# Design review: a nanobody against an Emcibacteraceae YCII-related domain

The target is the YCII-related domain-containing protein from Emcibacteraceae.

Target sequence: MNRYEVAIYNEAVRQAYAEGKKHPNYDKAWGDLRYLEVEAESEEDALRIVEKHHPPRHGFIIGDIMLLKEFID

Starting nanobody, numbered sequentially along the chain: QVQLQESGGGLVQAGGSLRLSCAASGRTSSLRAVGWFRQAPGKEREFVATIILSDGSTYYTDSVKGRFTISRDNAKNTVYLQMNSLKPDDTAVYYCAAGHSATYKWNPPEIRIYWGQGTQVTVSS

Folding the sequences together gives this model.
């Protein structure tokens, strides 16, 4: 089991805010890049977990993924 | 770490065909999209095509629609660009690109893009 950091934001939220609108489902903060910590067995599994909760069809964009190597044997 | 290697470029007469290959190595299981870009001398690098690896969806810039086809090897790790009915305007260095997001829009600066070194395509009249 590894720990990953996933950089993510919502493009639909970003565009709504730029147009002076409010997104019906996600707050304004999702328009800014944020970093999620995910425990998973691989990078692929980490992305699958993130995509399940933050699907691309709902506007979520994954920018990068990084293995956090602290405390990994 | 993802490494991309293009091949298949060369000199071809207008109306001809070429197939470019992009071989991916390293941590490839977390990739979600692969694309092709091109850059002609004195011009900005421009988008050509994307394939979304999860569902095989494809996207093309208008000037190549109906002439170019992006595809992937079912054995994985290689993506192709079949270029038919080539025109002199298609002359450029072609770059393979890969990323972790299932999107055909590569321009947001937050998207990490892995680039290949490029392969030259020259279309003579």
């Amino acid at each position: 089991m590894n720990r990953y950091e996933v950089a993510i934001y919502n493009e639909a939220v970003r565009q709504a805010y730029a147009e002076g609108k409010k997104h019906p489902n996600y707050d304004k903060a999702w328009g800014d890049l944020r970093y999620l910590e995910v425990e998973a067995e691989s990078e692929e599994d980490a992305l699958r977990i993130v995509e399940k909760h933050h699907p691309p069809r709902h506007g979520f964009i994954i920018g990068d993924i990084m293995l956090l190597k602290e405390f990994i044997d | 770490q993802v490494q991309l290697q293009e091949s298949g470029g060369g000199l071809v007469q207008a109306g001809g065909s070429l197939r470019l290959s992009c071989a991916a190595s390293g941590r490839t299981s977390s990739l979600r999209a692969v694309g092709w870009f091109r850059q002609a001398p004195g011009k900005e690098r421009e988008f050509v095509a994307t394939i979304i690896l999860s569902d095989g969806s494809t996207y093309y810039t208008d000037s190549v629609k109906g002439r170019f086809t992006i595809s992937r090897d079912n054995a994985k790790n290689t993506v192709y660009l079949q270029m038919n009915s080539l025109k002199p305007d298609d002359t450029a260095v072609y770059y393979c690109a890969a990323g972790h997001s299932a999107t055909y829009k590569w321009n947001p600066p937050e998207i990490r893009i892995y680039w290949g070194q490029g392969t030259q395509v020259t279309v003579s009249s």

Every structure, contact and binding effect described here was computed, not measured in a laboratory.

## 1. S30T with S101G

Swapped into the starting design together, the S30T and S101G changes were predicted to improve binding to the target, and both were carried forward. S30, in CDR1, had hydrogen-bonded to the target's E43 and rested against it. T30 gave up that hydrogen bond but touched E43, E44 and L47 along the same helix. In CDR3, the side chain of S101 had hydrogen-bonded to the backbone of the target's I62; G101 met I62 through a backbone-to-backbone hydrogen bond instead. Threonine's extra methyl group may have helped it reach L47, but the two substitutions were made together, so neither can be credited alone.

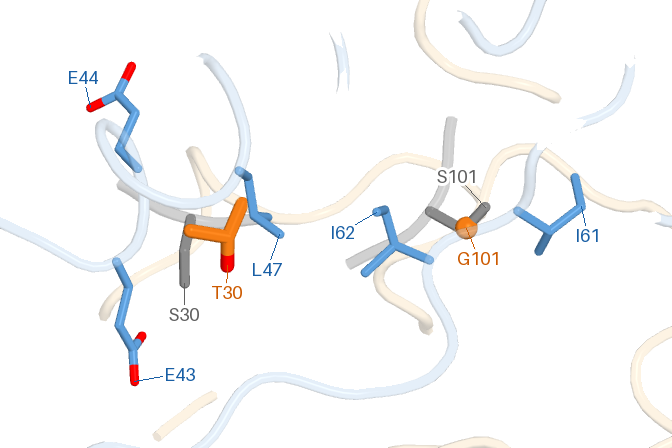
Close-up of S30T and S101G, with the old side chains gray, the new ones orange and target residues E43, E44, L47, I61 and I62 blue. The close-ups each come from a single predicted structure, whose polar contacts are dashed; the description keeps to bonds found in a majority of the models.

## 2. R112K

Here is what R112K did to the binder: it left predicted affinity about the same, so R112 stayed in the running best. This residue sits late in CDR3. R112 shared a backbone-to-backbone hydrogen bond with the target's G63, and its side chain lay against D64 and formed a salt bridge with it. K112 kept the backbone bond and the contact with D64, though the salt bridge was no longer seen. Both side chains are positively charged, which probably explains why an acidic neighbor accepted either one.

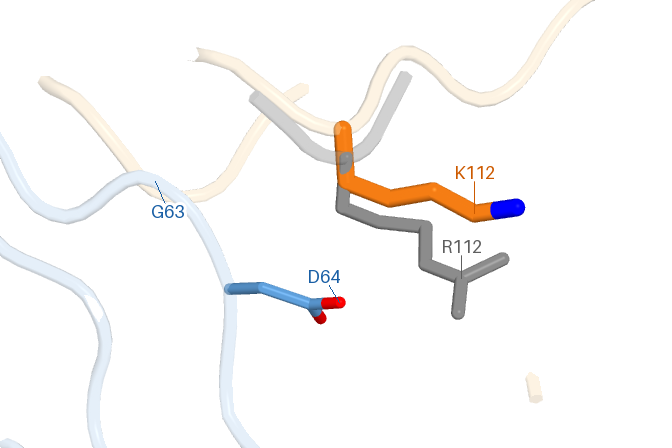
Close-up of R112K with target residues G63 and D64.

## 3. S54I

The interaction made by the S54I variant was predicted to be stronger than that of the running best, and I54 was carried forward. Position 54 is in CDR2. S54 had no lasting contact with the target, whereas I54 settled against P56, a proline in one of the target's loops. The likely reason is hydrophobic: a greasy side chain suits a nonpolar proline better than a small polar one does. This substitution was made alone, so the gain belongs to it.

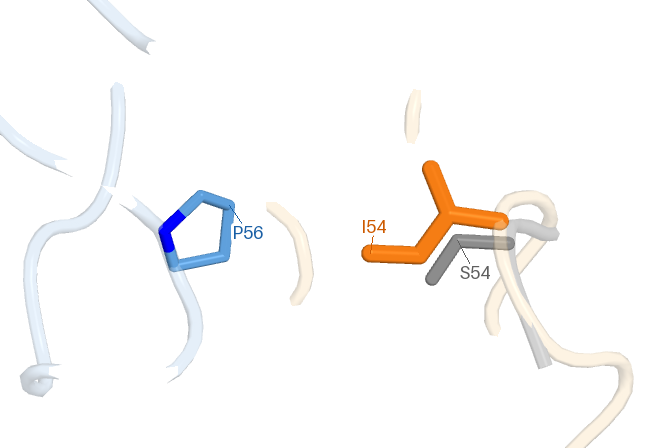
Close-up of S54I with target residue P56.

## 4. R32Y

According to the structural model, R32Y greatly decreased binding to the target, and R32 was retained. In CDR1, R32 lay against the target's L47 and formed a salt bridge with E51, one helical stretch further along. With Y32 the model could not place the binder reliably, so no new contacts can be described. Tyrosine could still offer a ring to L47, but it has no positive charge to pair with E51, and that loss is the probable cause.

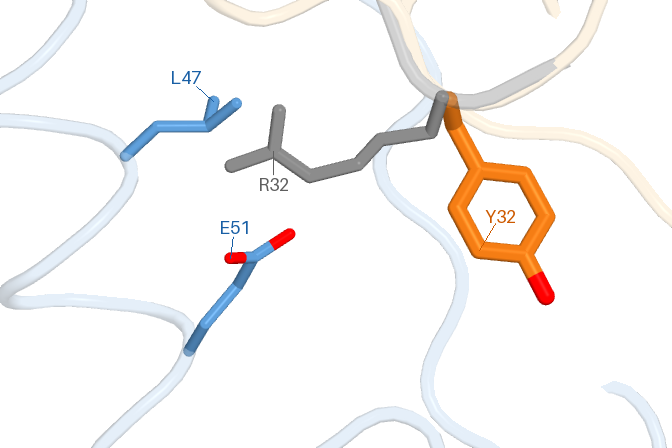
Close-up of R32Y, the variant laid onto the earlier design's pose, with target residues L47 and E51.

## 5. R112N

With R112N in place, the binder was predicted to bind the target far less readily, and the running best kept R112. The arginine's contacts were those seen before: a backbone pairing with G63 and a salt bridge with D64 on the target. The modelled position of the N112 variant was too uncertain to read contacts from. Asparagine is polar but neutral, so it cannot replace the arginine's charge beside D64. That fits with lysine, which is charged, having been tolerated at this position.

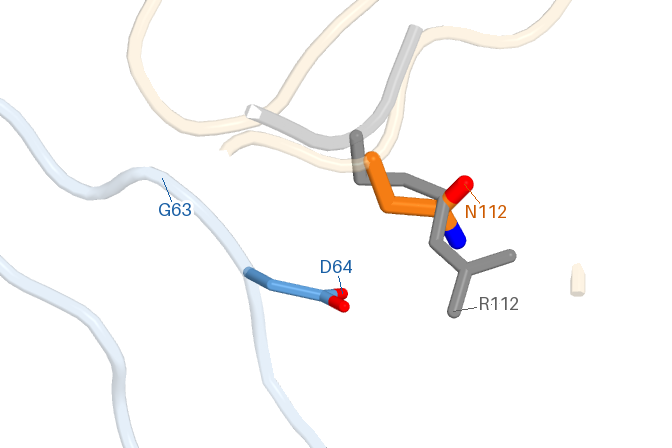
Close-up of R112N, the variant laid onto the earlier design's pose, with target residues G63 and D64.

## 6. G101Y

Swapped into the running best, the G101Y change was predicted to impair binding severely, and G101 stayed. This CDR3 glycine has no side chain to accommodate, and it met the target's I62 through a backbone-to-backbone hydrogen bond. The model gave no trustworthy placement for Y101, so the fate of that bond is unknown. A plausible reading is that the large aromatic ring did not fit where the backbone comes so close to the target.

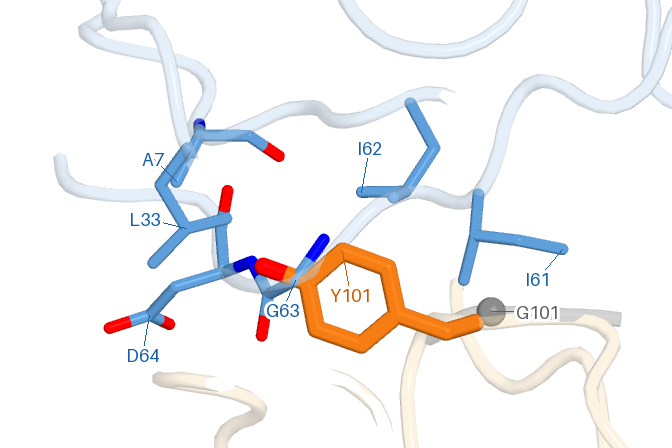
Close-up of G101Y, the variant laid onto the earlier design's pose, with target residues A7, L33, I61, I62, G63 and D64.

## 7. I111L

Here is what I111L did: it kept predicted affinity about where it was, and I111 remained in the running best. Near the end of CDR3, I111 rested against the target's G63. L111 touched Y9 on a neighboring strand instead, and the binder's E110 gained a salt bridge with the target's R14. Isoleucine and leucine are similar in size and equally nonpolar, which may be why the shift in contacts made so little difference. The added salt bridge brought no clear predicted benefit.

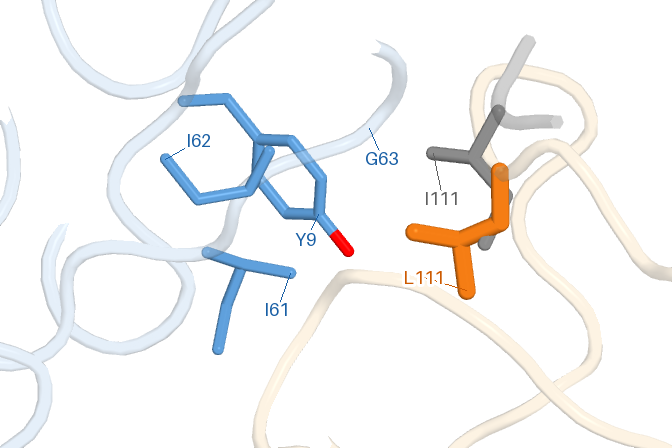
Close-up of I111L with target residues Y9, I61, I62 and G63.

## 8. R32F

The interaction made by the R32F variant was predicted to be much weaker than that of the running best, so R32 was kept again. The arginine in CDR1 was still resting on the target's L47 and bridging to E51. As with tyrosine, the model found no dependable position for the F32 variant. Phenylalanine is nonpolar and might seem suited to L47, but it offers nothing to the acidic E51. Losing the positive charge accounts for both aromatic replacements.

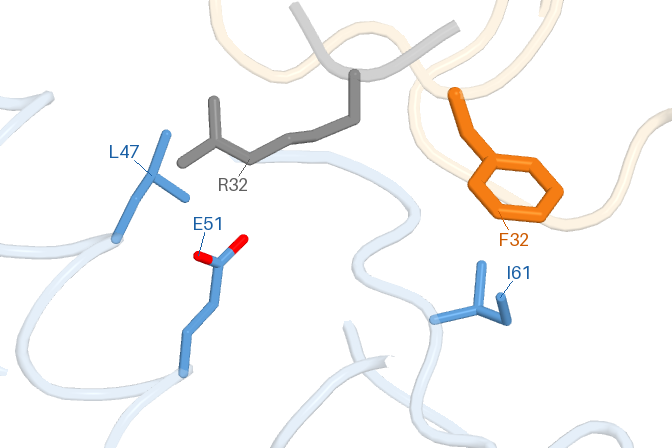
Close-up of R32F with target residues L47, E51 and I61.

## 9. K105W

According to the structural model, K105W strongly decreased binding, and the running best kept K105. This CDR3 lysine lay against E11, an acidic residue on a target helix. W105 made only loose contact with E11 and the nearby Q15. The contact between the binder's I111 and the target's G63 also disappeared. The binder's E110 did gain a salt bridge with R14, but that did not rescue the prediction. Tryptophan is bulky and uncharged, so it probably made a poor partner for E11.

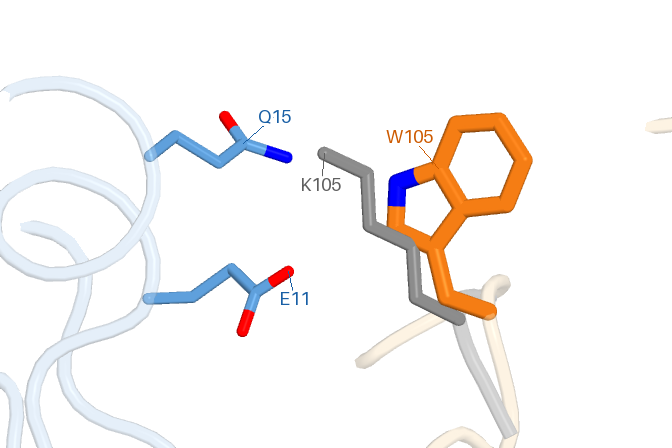
Close-up of K105W with target residues E11 and Q15.

## 10. R112P

With R112P, the binder was predicted to bind the target far less readily, and R112 was retained. The arginine was still joined to the target's G63 through the backbone and to D64 through its charge. No reliable arrangement emerged for P112, so its contacts cannot be compared directly. Proline, like asparagine, lacks the positive charge that arginine and lysine bring to D64, and this is the simplest explanation that fits all three replacements tried here.

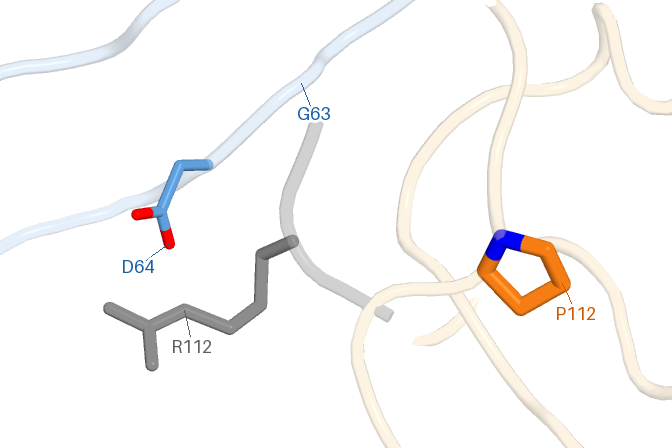
Close-up of R112P, the variant laid onto the earlier design's pose, with target residues G63 and D64.

## 11. T30K with T103K

Swapped into the running best together, the T30K and T103K changes were predicted to impair binding severely, and both threonines stayed. T30, in CDR1, touched the target's E43, E44 and I65. T103, in CDR3, hydrogen-bonded to E11 and lay against I61. Neither lysine could be placed with confidence. Positive charges near E43, E44 and E11 look reasonable on paper, so the known contacts do not explain the result, nor do they show which lysine did the harm.

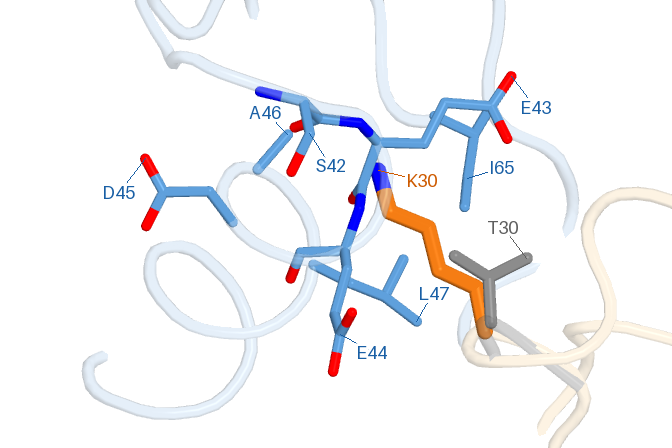
Close-up of T30K, the variant laid onto the earlier design's pose, with target residues S42, E43, E44, D45, A46, L47 and I65.

## 12. P109K

Here is what P109K did to the binder: it raised predicted affinity by a large margin, and K109 was carried forward. P109, in CDR3, had rested against the target's R14. K109 itself held no lasting contact with the target. Around it, the binder's E110 gained a salt bridge with R14, while I111 lost its contact with G63 and R112 lost its salt bridge with D64. The contacts do not account for so large a gain, since the E110 bridge had also appeared in variants that did not improve.

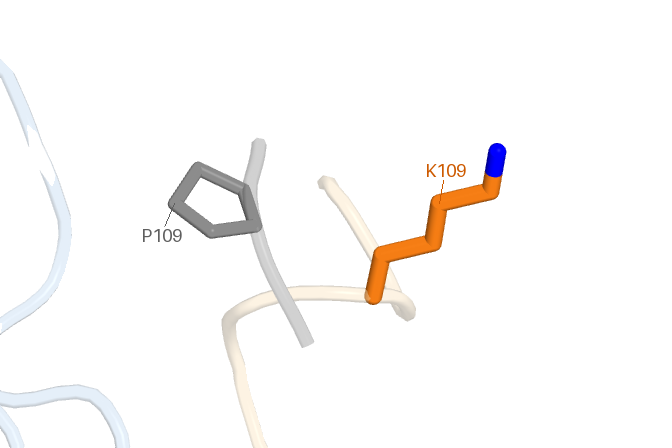
Close-up of P109K, the old binder laid onto the new pose, with no target residue close enough to be drawn.

## 13. R27D

The interaction made by the R27D variant was predicted to be far weaker than that of the running best, which kept R27. In CDR1, R27 formed a salt bridge with the target's E43. The D27 variant could not be positioned with any certainty. Aspartate reverses the charge, so an attraction to E43 would probably become a repulsion.

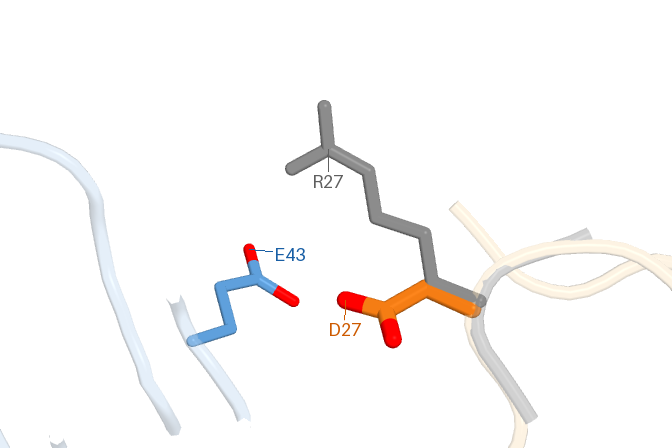
Close-up of R27D, the variant laid onto the earlier design's pose, with target residue E43.

## 14. K105E

According to the structural model, K105E greatly decreased binding to the target, and K105 was kept. The lysine had been lying against the target's E11. E105 instead put a second negative charge close to that glutamate, and repulsion between the two is the likely cause. Together with the tryptophan variant, this suggests that the lysine's positive charge matters here.

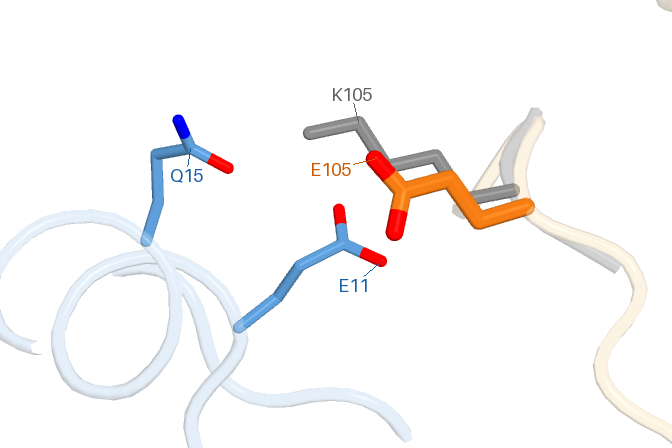
Close-up of K105E with target residues E11 and Q15.

## 15. T30S with R32F

With T30S and R32F made together, the binder was predicted to bind the target far less readily, and the running best kept T30 and R32. T30 had touched the target's E43, E44, L47 and I65, while R32 lay against L47 and bridged to E51. Neither replacement settled into a dependable position. R32F had already been strongly unfavorable alone, so the lost charge could be enough to explain this result; the effect of T30S remains unresolved.

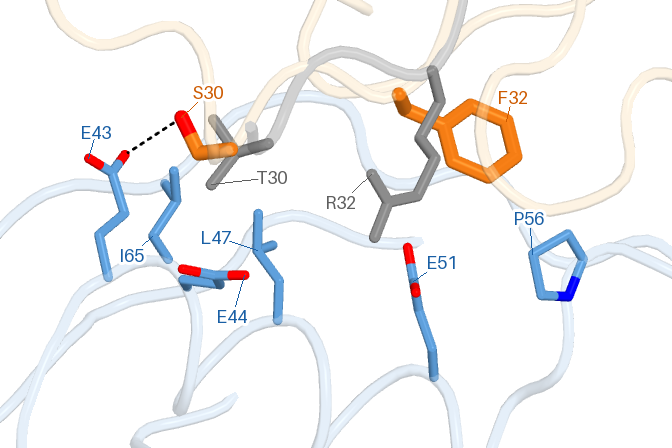
Close-up of T30S and R32F with target residues E43, E44, L47, E51, P56 and I65.

## 16. G101W

Swapped into the running best, the G101W change was predicted to impair binding severely, and G101 stayed. The glycine's backbone was still hydrogen-bonded to the backbone of the target's I62. The model offered no firm placement for W101. Tryptophan is even larger than tyrosine, so crowding at this close approach is again the likely explanation.

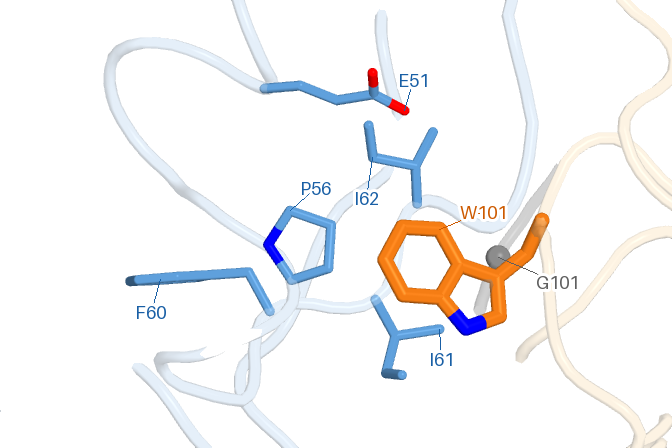
Close-up of G101W with target residues E51, P56, F60, I61 and I62.

## The best design

The best design overall was the P109K variant, which carries S30T, S54I, S101G and P109K. It was predicted to bind far better than the starting nanobody.

Best sequence: QVQLQESGGGLVQAGGSLRLSCAASGRTSTLRAVGWFRQAPGKEREFVATIILIDGSTYYTDSVKGRFTISRDNAKNTVYLQMNSLKPDDTAVYYCAAGHGATYKWNPKEIRIYWGQGTQVTVSS

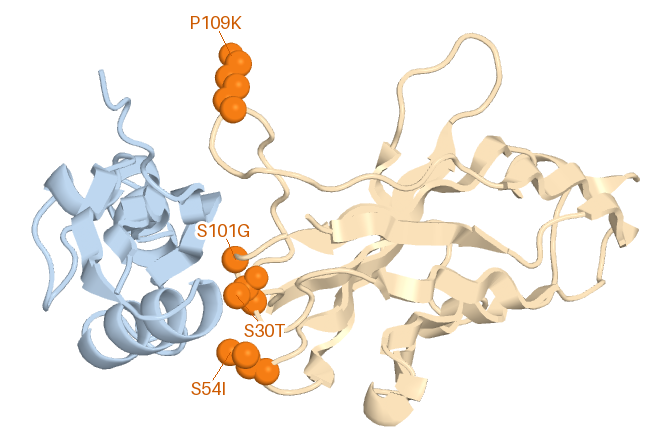
The whole final complex, with the target pale blue, the binder pale orange and the side chains that differ from the start shown as orange spheres.

## What this target wants from a binder

The predictions favor positive charge facing the target's acidic residues. R27 pairs with E43, R32 with E51, and K105 lies against E11; every neutral or acidic replacement tried at these positions was strongly unfavorable. Position 112, beside D64, accepted arginine or lysine but not asparagine or proline. Its salt bridge was absent from the best model, so the charge may matter more than that particular bond. Positive charge is not welcome everywhere, however: lysines at 30 and 103 together were strongly unfavorable.

Position 101 needs a small residue. Glycine pairs with I62 through its backbone, serine was present in the starting design, and tyrosine and tryptophan should be avoided. Position 54 favors a hydrophobic side chain against P56, and position 111 accepted either isoleucine or leucine.

Threonine at 30 is a reasonable choice, but its own contribution was never isolated. Lysine at 109 is strongly favored over proline, for reasons the contacts leave open. A salt bridge between the binder's E110 and the target's R14 is not, by itself, a sign of a better design.